# Replacements in a minibinder against a thioredoxin domain-containing protein

The target was a thioredoxin domain-containing protein from a Porticoccaceae bacterium, possibly one domain of a longer chain.

Target sequence: MKKFVFILYSAIFLLQSGCSNKGVFELFEGGSLDFGDPGKFVIVNYWAKWCAPCREEIPELNELQQDFLNEVFVVGVNYDQPNEDILMKEKELLKVGFPTLKYDPRSYFGLPPVSVLPETLIIDHDGTLLHRLIGPQTKSSIESLIIGE

The starting design was a 92-residue minibinder: NSESEREAEAKIEEIKEALREAVKVLPALEFEKLYNVANKEAYEALAKAAEDNGYSEEDVLERLAEVFKEFQRIMESRGWSGYGGAYGLNLQ

Predicted structure:
Amino acid sequence: MKKFVFILYSAIFLLQSGCSNKGVFELFEGGSLDFGDPGKFVIVNYWAKWCAPCREEIPELNELQQDFLNEVFVVGVNYDQPNEDILMKEKELLKVGFPTLKYDPRSYFGLPPVSVLPETLIIDHDGTLLHRLIGPQTKSSIESLIIGE
Amino acid sequence: NSESEREAEAKIEEIKEALREAVKVLPALEFEKLYNVANKEAYEALAKAAEDNGYSEEDVLERLAEVFKEFQRIMESRGWSGYGGAYGLNLQ
């Protein structure tokens, strides 16, 4: 009698335990981002303190984030992977106004390691990687890729 | 220590000469990889001089921004404005 009910619960439990958080990445500022279903365009920016063209684009990315708060989420990855104390000092020094991922999401997207800075990834609201841009970007260059589709 | 400052500026001039030669022969993506190394080496040289002379990290980054503009002029000799194209390469 309970044999069929037990089998059904076991099957449902296995299906639920098959769901993974592997697209979920934590932020230094708190909270997380699910690259599997972000719900917004996500702009991933790879930067480092020693990268002069990174410094030039950061104000543009801050403005993009502020102007498109409901449509866009800008997030950084520090190429040097410093500890939190160093990261926060570097963010203040370079005036980085967007959150930073604790870990590089690159392998989740099946991409090779970053070798050229800056690099910017544009991910759509369904989690699809749309663009991989090398070199400094502006607010308008990114805008044209997401608004123009 | 004025010696370490002169060593840093000499290193930057060495880097600029290497970039002038590379910009003539390398494809854009390969040049950008070299340029990335050049930026890091310029930063490290300036940071060393700053440590020896008590300059701030902000002073280092200010000088590095000037160096970057010098590097941009080298890239403009091949028509690569802004690094560079102003917006870089789209690889996808």

The site on the target included a loop and helix spanning Lys49 to Glu56, the nearby Leu93, a loop from Val114 to Leu117, and a strand from Leu130 to Ile134 with the loop after it. The binder met it with helix 2, helix 3 and a C-terminal loop.

Every structure and effect reported here came from computational prediction rather than measurement. Each round placed replacements in the best design so far, called the reference, and was judged against it.

## Round 1: N39Y and E57Q

Binder Asn39, in helix 2, grazed target Trp50, Ala52 and Pro53. Binder Glu57, in helix 3, lay against target Leu93 and formed a salt bridge with Lys49. With both replacements, predicted affinity fell sharply, and the reference stayed.

The variant could not be placed reliably. Crowding by tyrosine or loss of the charge pair may have been responsible.

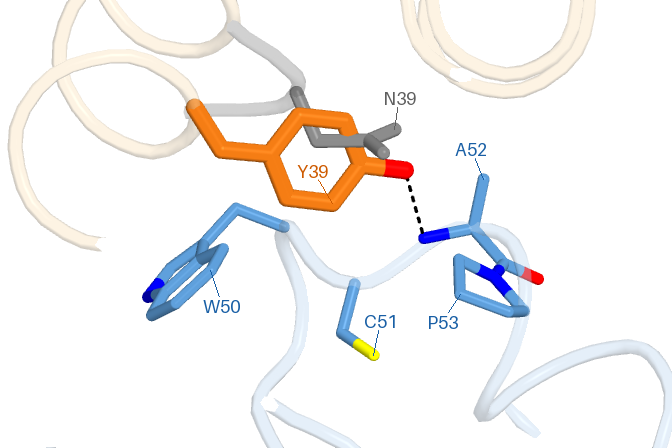
N39Y beside target Trp50, Cys51, Ala52 and Pro53, with the old side chain gray, the new one orange and target residues blue. These views use one predicted model apiece and draw its polar contacts as dashes; the description keeps to bonds found in a majority of the models.

## Round 2: Y43G, L61F and A86S

Binder Tyr43, in helix 2, rested on target Trp50 and hydrogen-bonded to Lys49. Binder Leu61, in helix 3, met target Arg55 and Leu93, while the binder's loop residue Ala86 had no lasting contact. In the model, this combination seemed highly unfavorable to binding, and it was dropped.

No dependable complex emerged. Glycine removes the aromatic ring and tends to weaken helices, a plausible cause, though no replacement was isolated.

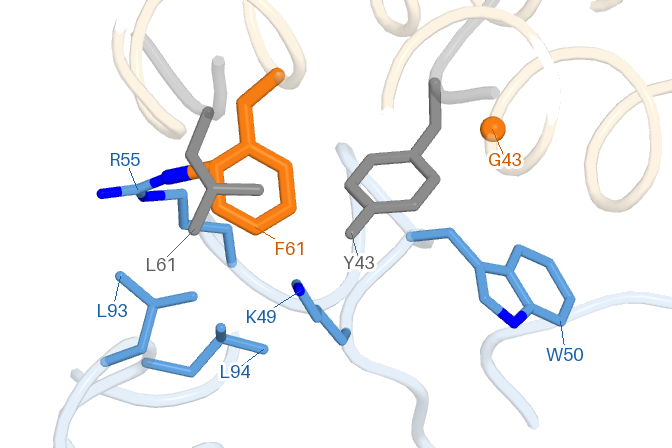
L61F and Y43G with target Lys49, Trp50, Arg55, Leu93 and Leu94.

## Round 3: Y35E and E57F

Binder Tyr35, in helix 2, brushed target Pro53, and binder Glu57 paired with target Lys49. For this binder, the two replacements greatly hindered predicted binding and were discarded.

The binding geometry was again uncertain. As in round 1, the acid facing target Lys49 was gone, suggesting that it mattered, although both rounds included a second change.

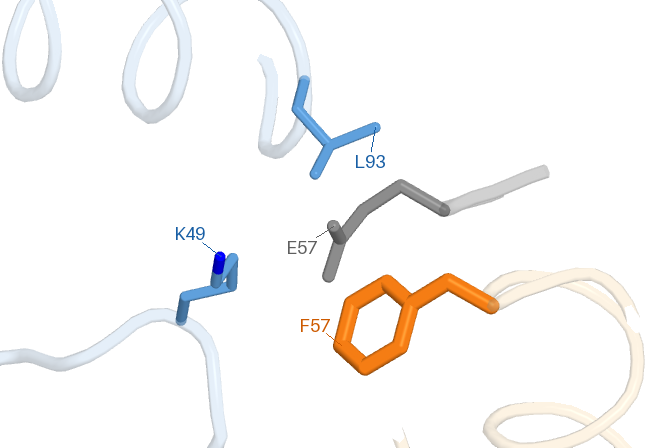
E57F near target Lys49 and Leu93, with the variant laid onto the earlier design's pose.

## Round 4: L64Q

Binder Leu64, in helix 3, made nonpolar contact with target Trp50 and Ala52. The computed binding outlook for L64Q was positive, and the variant became the reference.

Binder Gln64 hydrogen-bonded to target Arg55 and the Trp50 backbone, and binder Asn39 also gained a bond to that backbone. Glutamine's neutral amide both donates and accepts hydrogen bonds, so it probably satisfied polar groups that leucine could only cover.

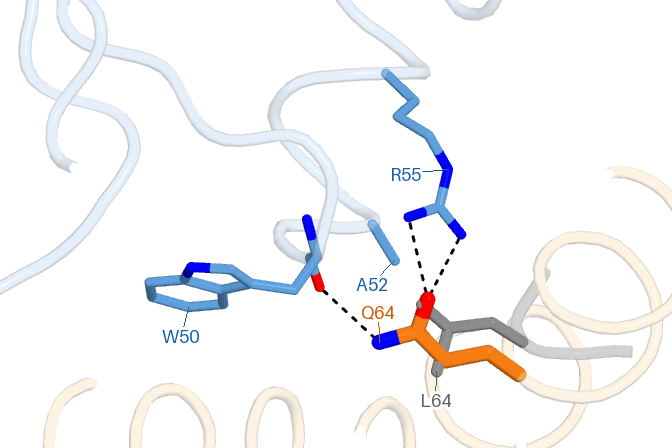
L64Q with target Trp50, Ala52 and Arg55.

## Round 5: K33L and Y43W

In helix 2, binder Lys33 leaned on target Val116, while binder Tyr43 touched target Trp50 and hydrogen-bonded to Lys49. The variant was predicted to bind far less tightly than the reference and was set aside.

Binder Leu33 touched target Ser115 and Val116. Binder Trp43 kept both neighbors but lost the hydrogen bond, and binder Phe68 left target Ala52. The missing tyrosine hydroxyl may have mattered, but so may the missing lysine.

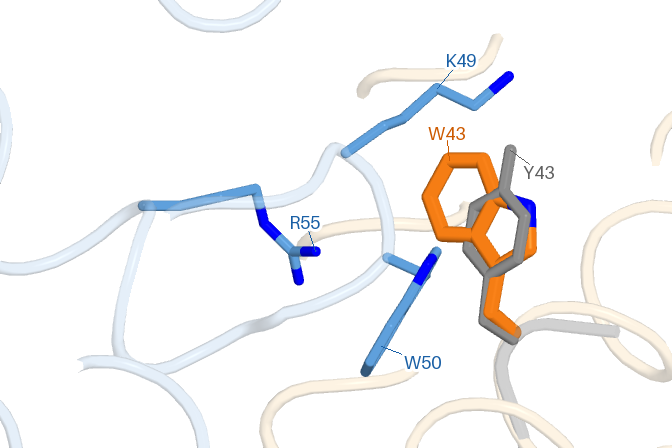
Y43W with target Lys49, Trp50 and Arg55.

## Round 6: E32I and N36W

Binder Glu32, in helix 2, skimmed target Val116, Ile134 and Gly135. One turn along, Asn36 contacted target Trp50, Val116 and Leu117, hydrogen-bonding to the Leu117 backbone. With these replacements, affinity was expected to increase, and both were carried forward.

Binder Trp36 kept the same three neighbors without the hydrogen bond, and Ile32 only grazed target Val116. Binder Asn39 gained a bond to the target's Ala52 backbone. Either the larger ring or removal of an acid from nonpolar surroundings could have helped.

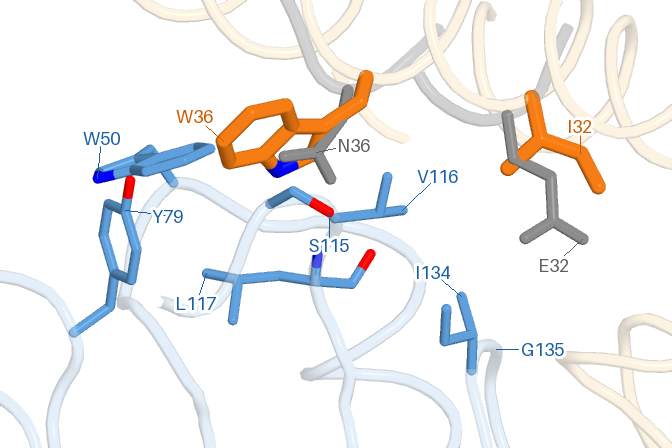
N36W and E32I with target Trp50, Val116, Leu117, Ile134 and neighbors.

## Round 7: K24E and W36N

Binder Lys24, in helix 1, had no persistent target contact. Binder Trp36, here returned to asparagine, had lain against target Trp50, Val116 and Leu117. The pair seemed favorable to modelled binding and entered the reference.

Binder Glu24 made no steady contact either. Binder Asn36 recovered its bond to the target's Leu117 backbone, binder Tyr83 gained one there too, and binder Ile32 and Lys33 settled on target Val116. Binder Asn39 lost both bonds to the target backbone. Tryptophan thus appeared dispensable, although an indirect effect of K24E could not be separated from the reversal.

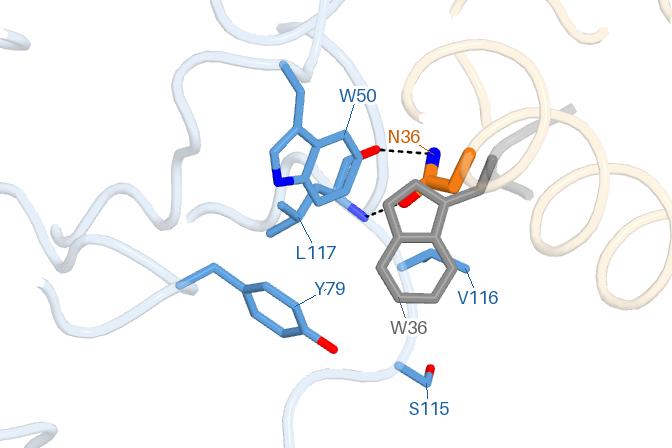
W36N with target Trp50, Tyr79, Ser115, Val116 and Leu117.

## Round 8: E58A and F68M

In helix 3, binder Glu58 touched target Leu93, and binder Phe68 covered target Ala52, Pro53 and Glu56. For this binder, the pair was predicted to be roughly binding-neutral, so the reference stood.

Binder Ala58 hardly reached target Leu93, and Met68 retained only target Ala52. The lost contacts may have contributed little, or been offset as binder Glu57 and Leu91 gained contact with target Lys49 and Arg132, respectively.

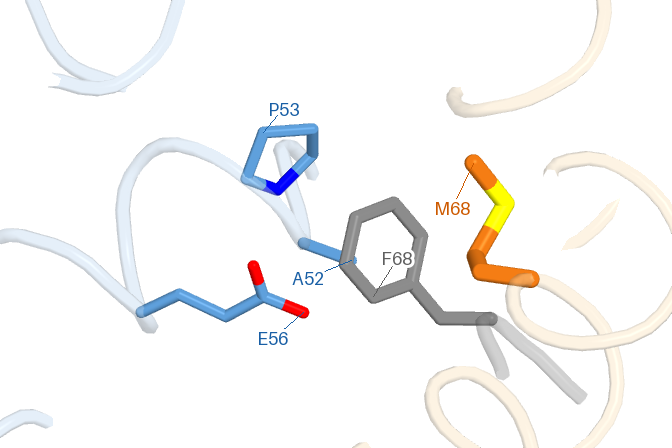
F68M with target Ala52, Pro53 and Glu56.

## Round 9: K33R

Binder Lys33 rested against target Val116. The predicted binding outlook for K33R was negative, and lysine was retained.

Arginine kept that contact and added a hydrogen bond to target Ser115, while binder Tyr83 lost its bond to the target's Leu117 backbone. These contacts did not clearly explain the decline. With charge unchanged, arginine's broader tip may have fitted this loop less well.

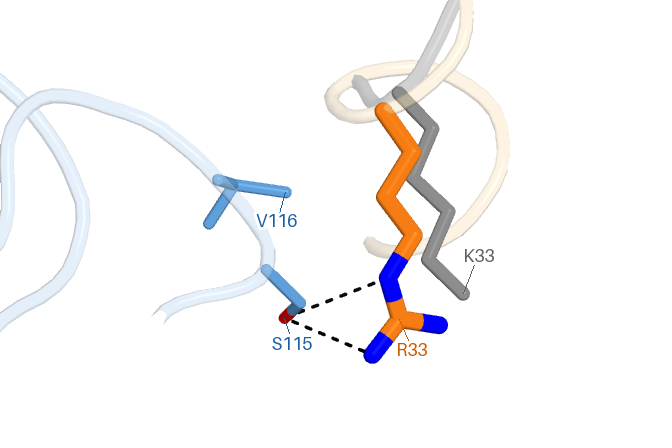
K33R with target Ser115 and Val116.

## Round 10: G82E and L91M

In the binder's terminal loop, Gly82 lightly touched target Ile134, Gly135 and Pro136, and Leu91 lay on target Ile134. The modelled complex was less tightly bound than the reference, and neither replacement was kept.

The binder shifted. Its Glu82 found no steady partner, while Met91 touched target Arg132 and Ile134 and paired backbones with Arg132. Binder Ile32 lost target Val116, and binder Tyr83 lost target Leu117 and Ile134. Replacing a flexible glycine may have reshaped the loop, though methionine could also have contributed.

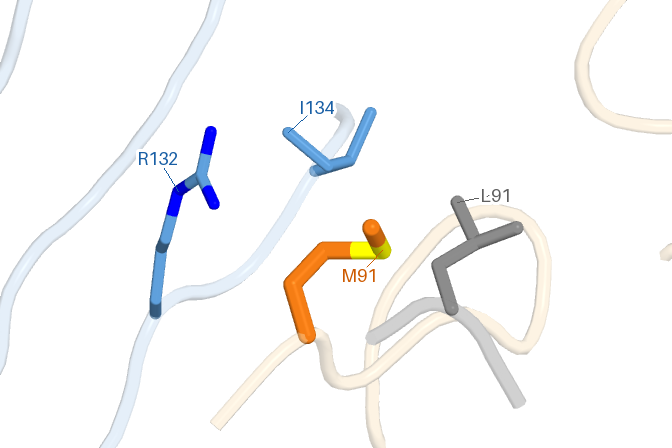
L91M with target Arg132 and Ile134, the old binder laid onto the new pose.

## Round 11: K33T, Q64K and G82Y

Binder Lys33 touched target Val116, binder Gln64 bonded to target Trp50 and Arg55, and binder Gly82 skirted target Ile134 to Pro136. With all three replaced, expected affinity dropped steeply, leaving the reference unchanged.

No trustworthy arrangement was found. Lysine at binder position 64 would put a positive charge beside target Arg55 and could not accept its hydrogen bond, a plausible but unisolated cause.

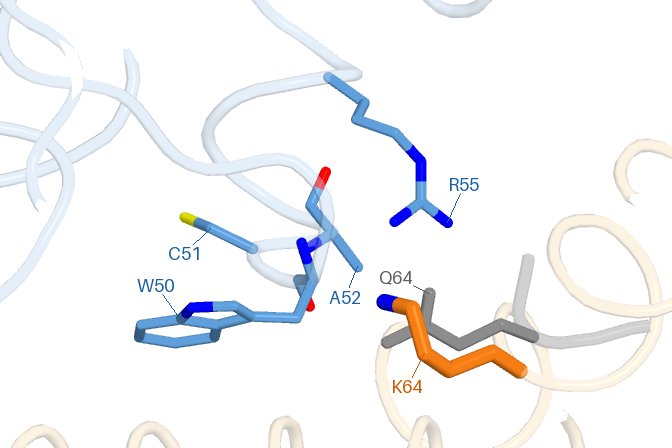
Q64K near target Trp50, Cys51, Ala52 and Arg55, with the variant laid onto the earlier design's pose.

## Round 12: Y83S

The binder's loop residue Tyr83 lay across target Ile134, Gly135 and Pro136 and hydrogen-bonded to the Leu117 backbone. Y83S seemed largely inconsequential for predicted binding and was not adopted.

Serine made no lasting contact, but the binder moved, bringing its Tyr35 onto target Pro53 and its Asn36 and Asn39 onto target Trp50. Helix 2 apparently compensated, so even a well-connected side chain could be expendable.

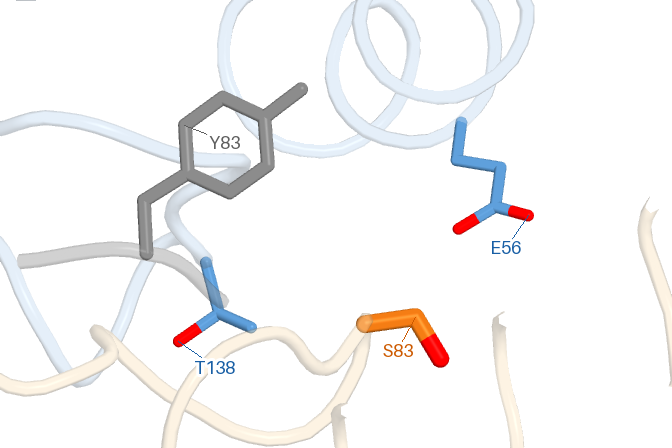
Y83S with target Glu56 and Thr138, the old binder laid onto the new pose.

## Round 13: L61F and L91E

Binder Leu61 contacted target Arg55 and Leu93, and binder Leu91 contacted target Ile134. For this binder, the replacements were computed to be about neutral for binding, and the reference remained.

Binder Phe61 additionally reached target Leu94, whereas Glu91 had no steady partner. The binder shifted, and its Glu57 lost the salt bridge to target Lys49. Gains and losses may have cancelled. Tolerance of L61F here hinted that its companions caused the drop in round 2, though the backgrounds differed.

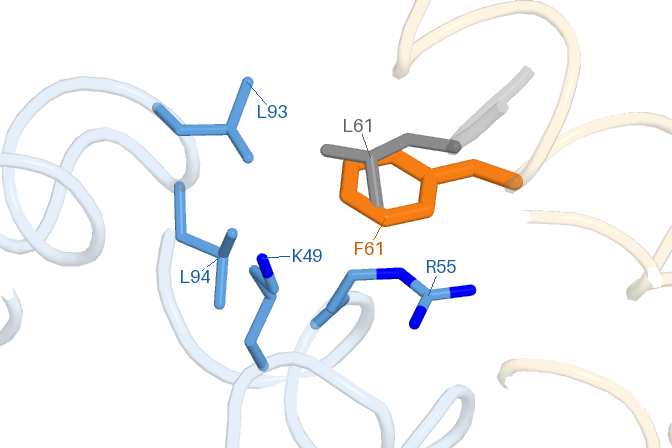
L61F with target Lys49, Arg55, Leu93 and Leu94.

## Round 14: I32M, N36K and F68L

Binder Ile32 and Asn36 both touched target Val116, with Asn36 also bonded to the target's Leu117 backbone. Binder Phe68 covered target Ala52, Pro53 and Glu56. The variant was predicted to bind more tightly than the reference and replaced it.

In a shifted pose, binder Met32 spanned target Val116 and Ile134. Binder Lys36 ran along target Trp50 and Ser115 to Leu117, hydrogen-bonding to target Tyr79 and the Ser115 backbone. Binder Leu68 scarcely reached target Ala52, and binder Tyr83 left target Leu117, Ile134 and Gly135. Longer, flexible side chains on helix 2 plausibly improved the fit, but no single replacement could be credited.

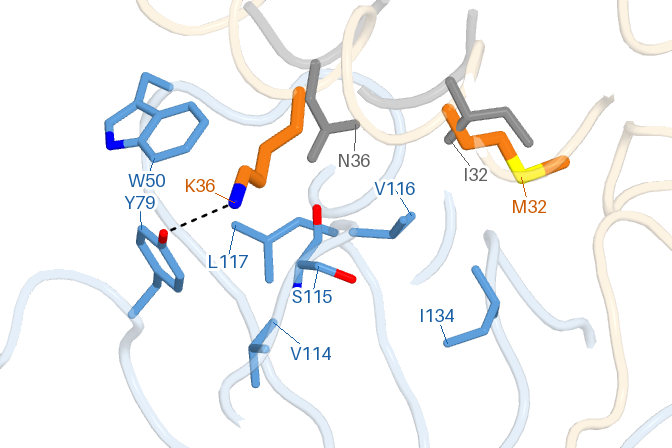
N36K and I32M with target Trp50, Tyr79, Val114 to Leu117, and Ile134.

## Round 15: Q72K and Y83T

Binder Gln72, in helix 3, hydrogen-bonded to target Glu56, and binder Tyr83 now rested on target Thr138. With these replacements, affinity was expected to stay about level, and neither was carried forward.

Binder Lys72 formed a salt bridge with target Glu56, while Thr83 had no stable contact. The charge pair may have offered little over the hydrogen bond, or balanced the loss of the ring.

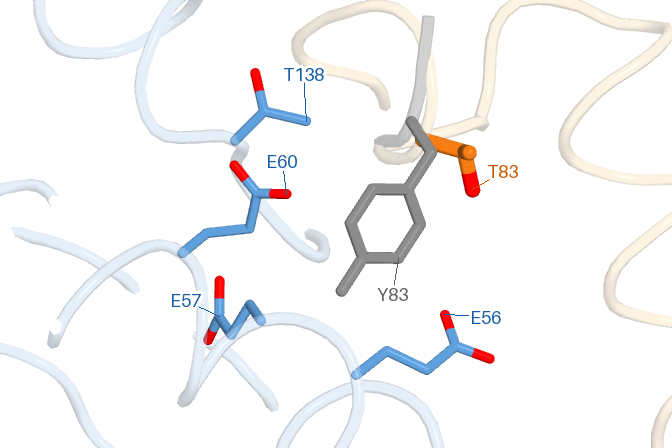
Y83T with target Glu56, Glu57, Glu60 and Thr138.

## Round 16: E58L and L91I

Binder Glu58 touched target Leu93, and binder Leu91 now lay against target Arg132. Placed in the reference, the pair seemed to make little difference to modelled binding and was not retained.

Binder Leu58 had no lasting contact. Binder Ile91 touched target Arg132 and Ile134 and paired backbones with Arg132, while binder Gly82 did so with target Pro136. The added contacts did not explain the flat outcome.

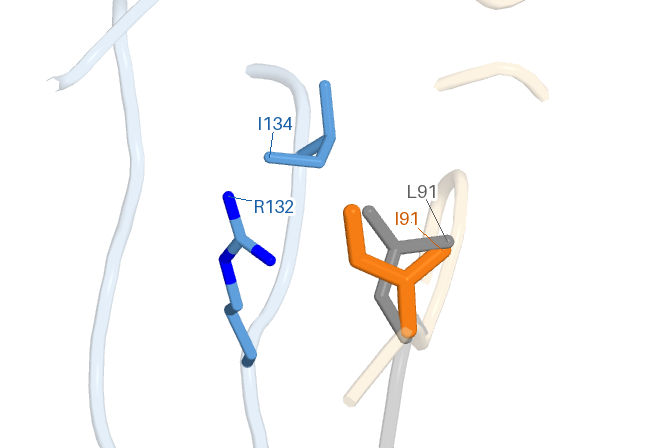
L91I with target Arg132 and Ile134.

## The best design and what the target favors

The round 14 variant was best overall, with a confidently modelled interface and far better predicted binding than the start. Relative to the start, it carried K24E, E32M, N36K, L64Q and F68L.

Final sequence: NSESEREAEAKIEEIKEALREAVEVLPALEFMKLYKVANKEAYEALAKAAEDNGYSEEDVLERQAEVLKEFQRIMESRGWSGYGGAYGLNLQ

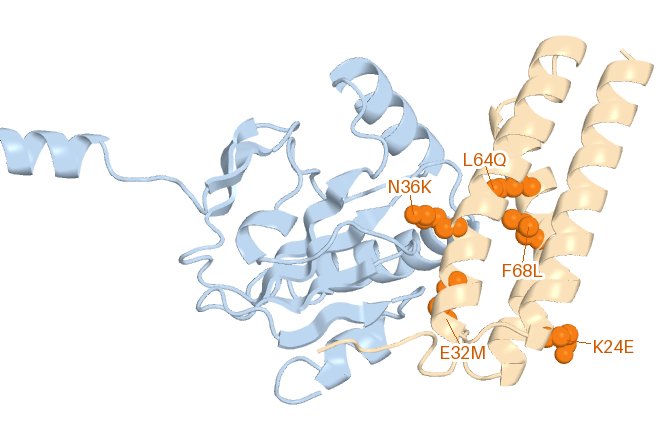
The final complex, with the target pale blue, the binder pale orange and side chains that differ from the start as orange spheres.

The predictions favored an interface carried mainly by binder helices 2 and 3. The clearest preference was a neutral amide at binder position 64, bonding to target Arg55 and the Trp50 backbone. Methionine at 32, reaching target Val116 and Ile134, and lysine at 36, reaching target Tyr79 and Ser115, were favored as a group with leucine at 68. At binder position 33, lysine was preferred to arginine.

Around target Lys49 and Trp50, the predictions supported keeping the binder's small amide at 39, tyrosine at 43 and acid at 57, although that evidence came from combined replacements. With the same caution, they argued against an acid at binder position 35, a positive charge at 64 and large side chains in place of Gly82. Binder positions 58, 61, 68, 72, 83 and 91 tolerated some change, and extra contacts in the terminal loop did not reliably improve predicted binding.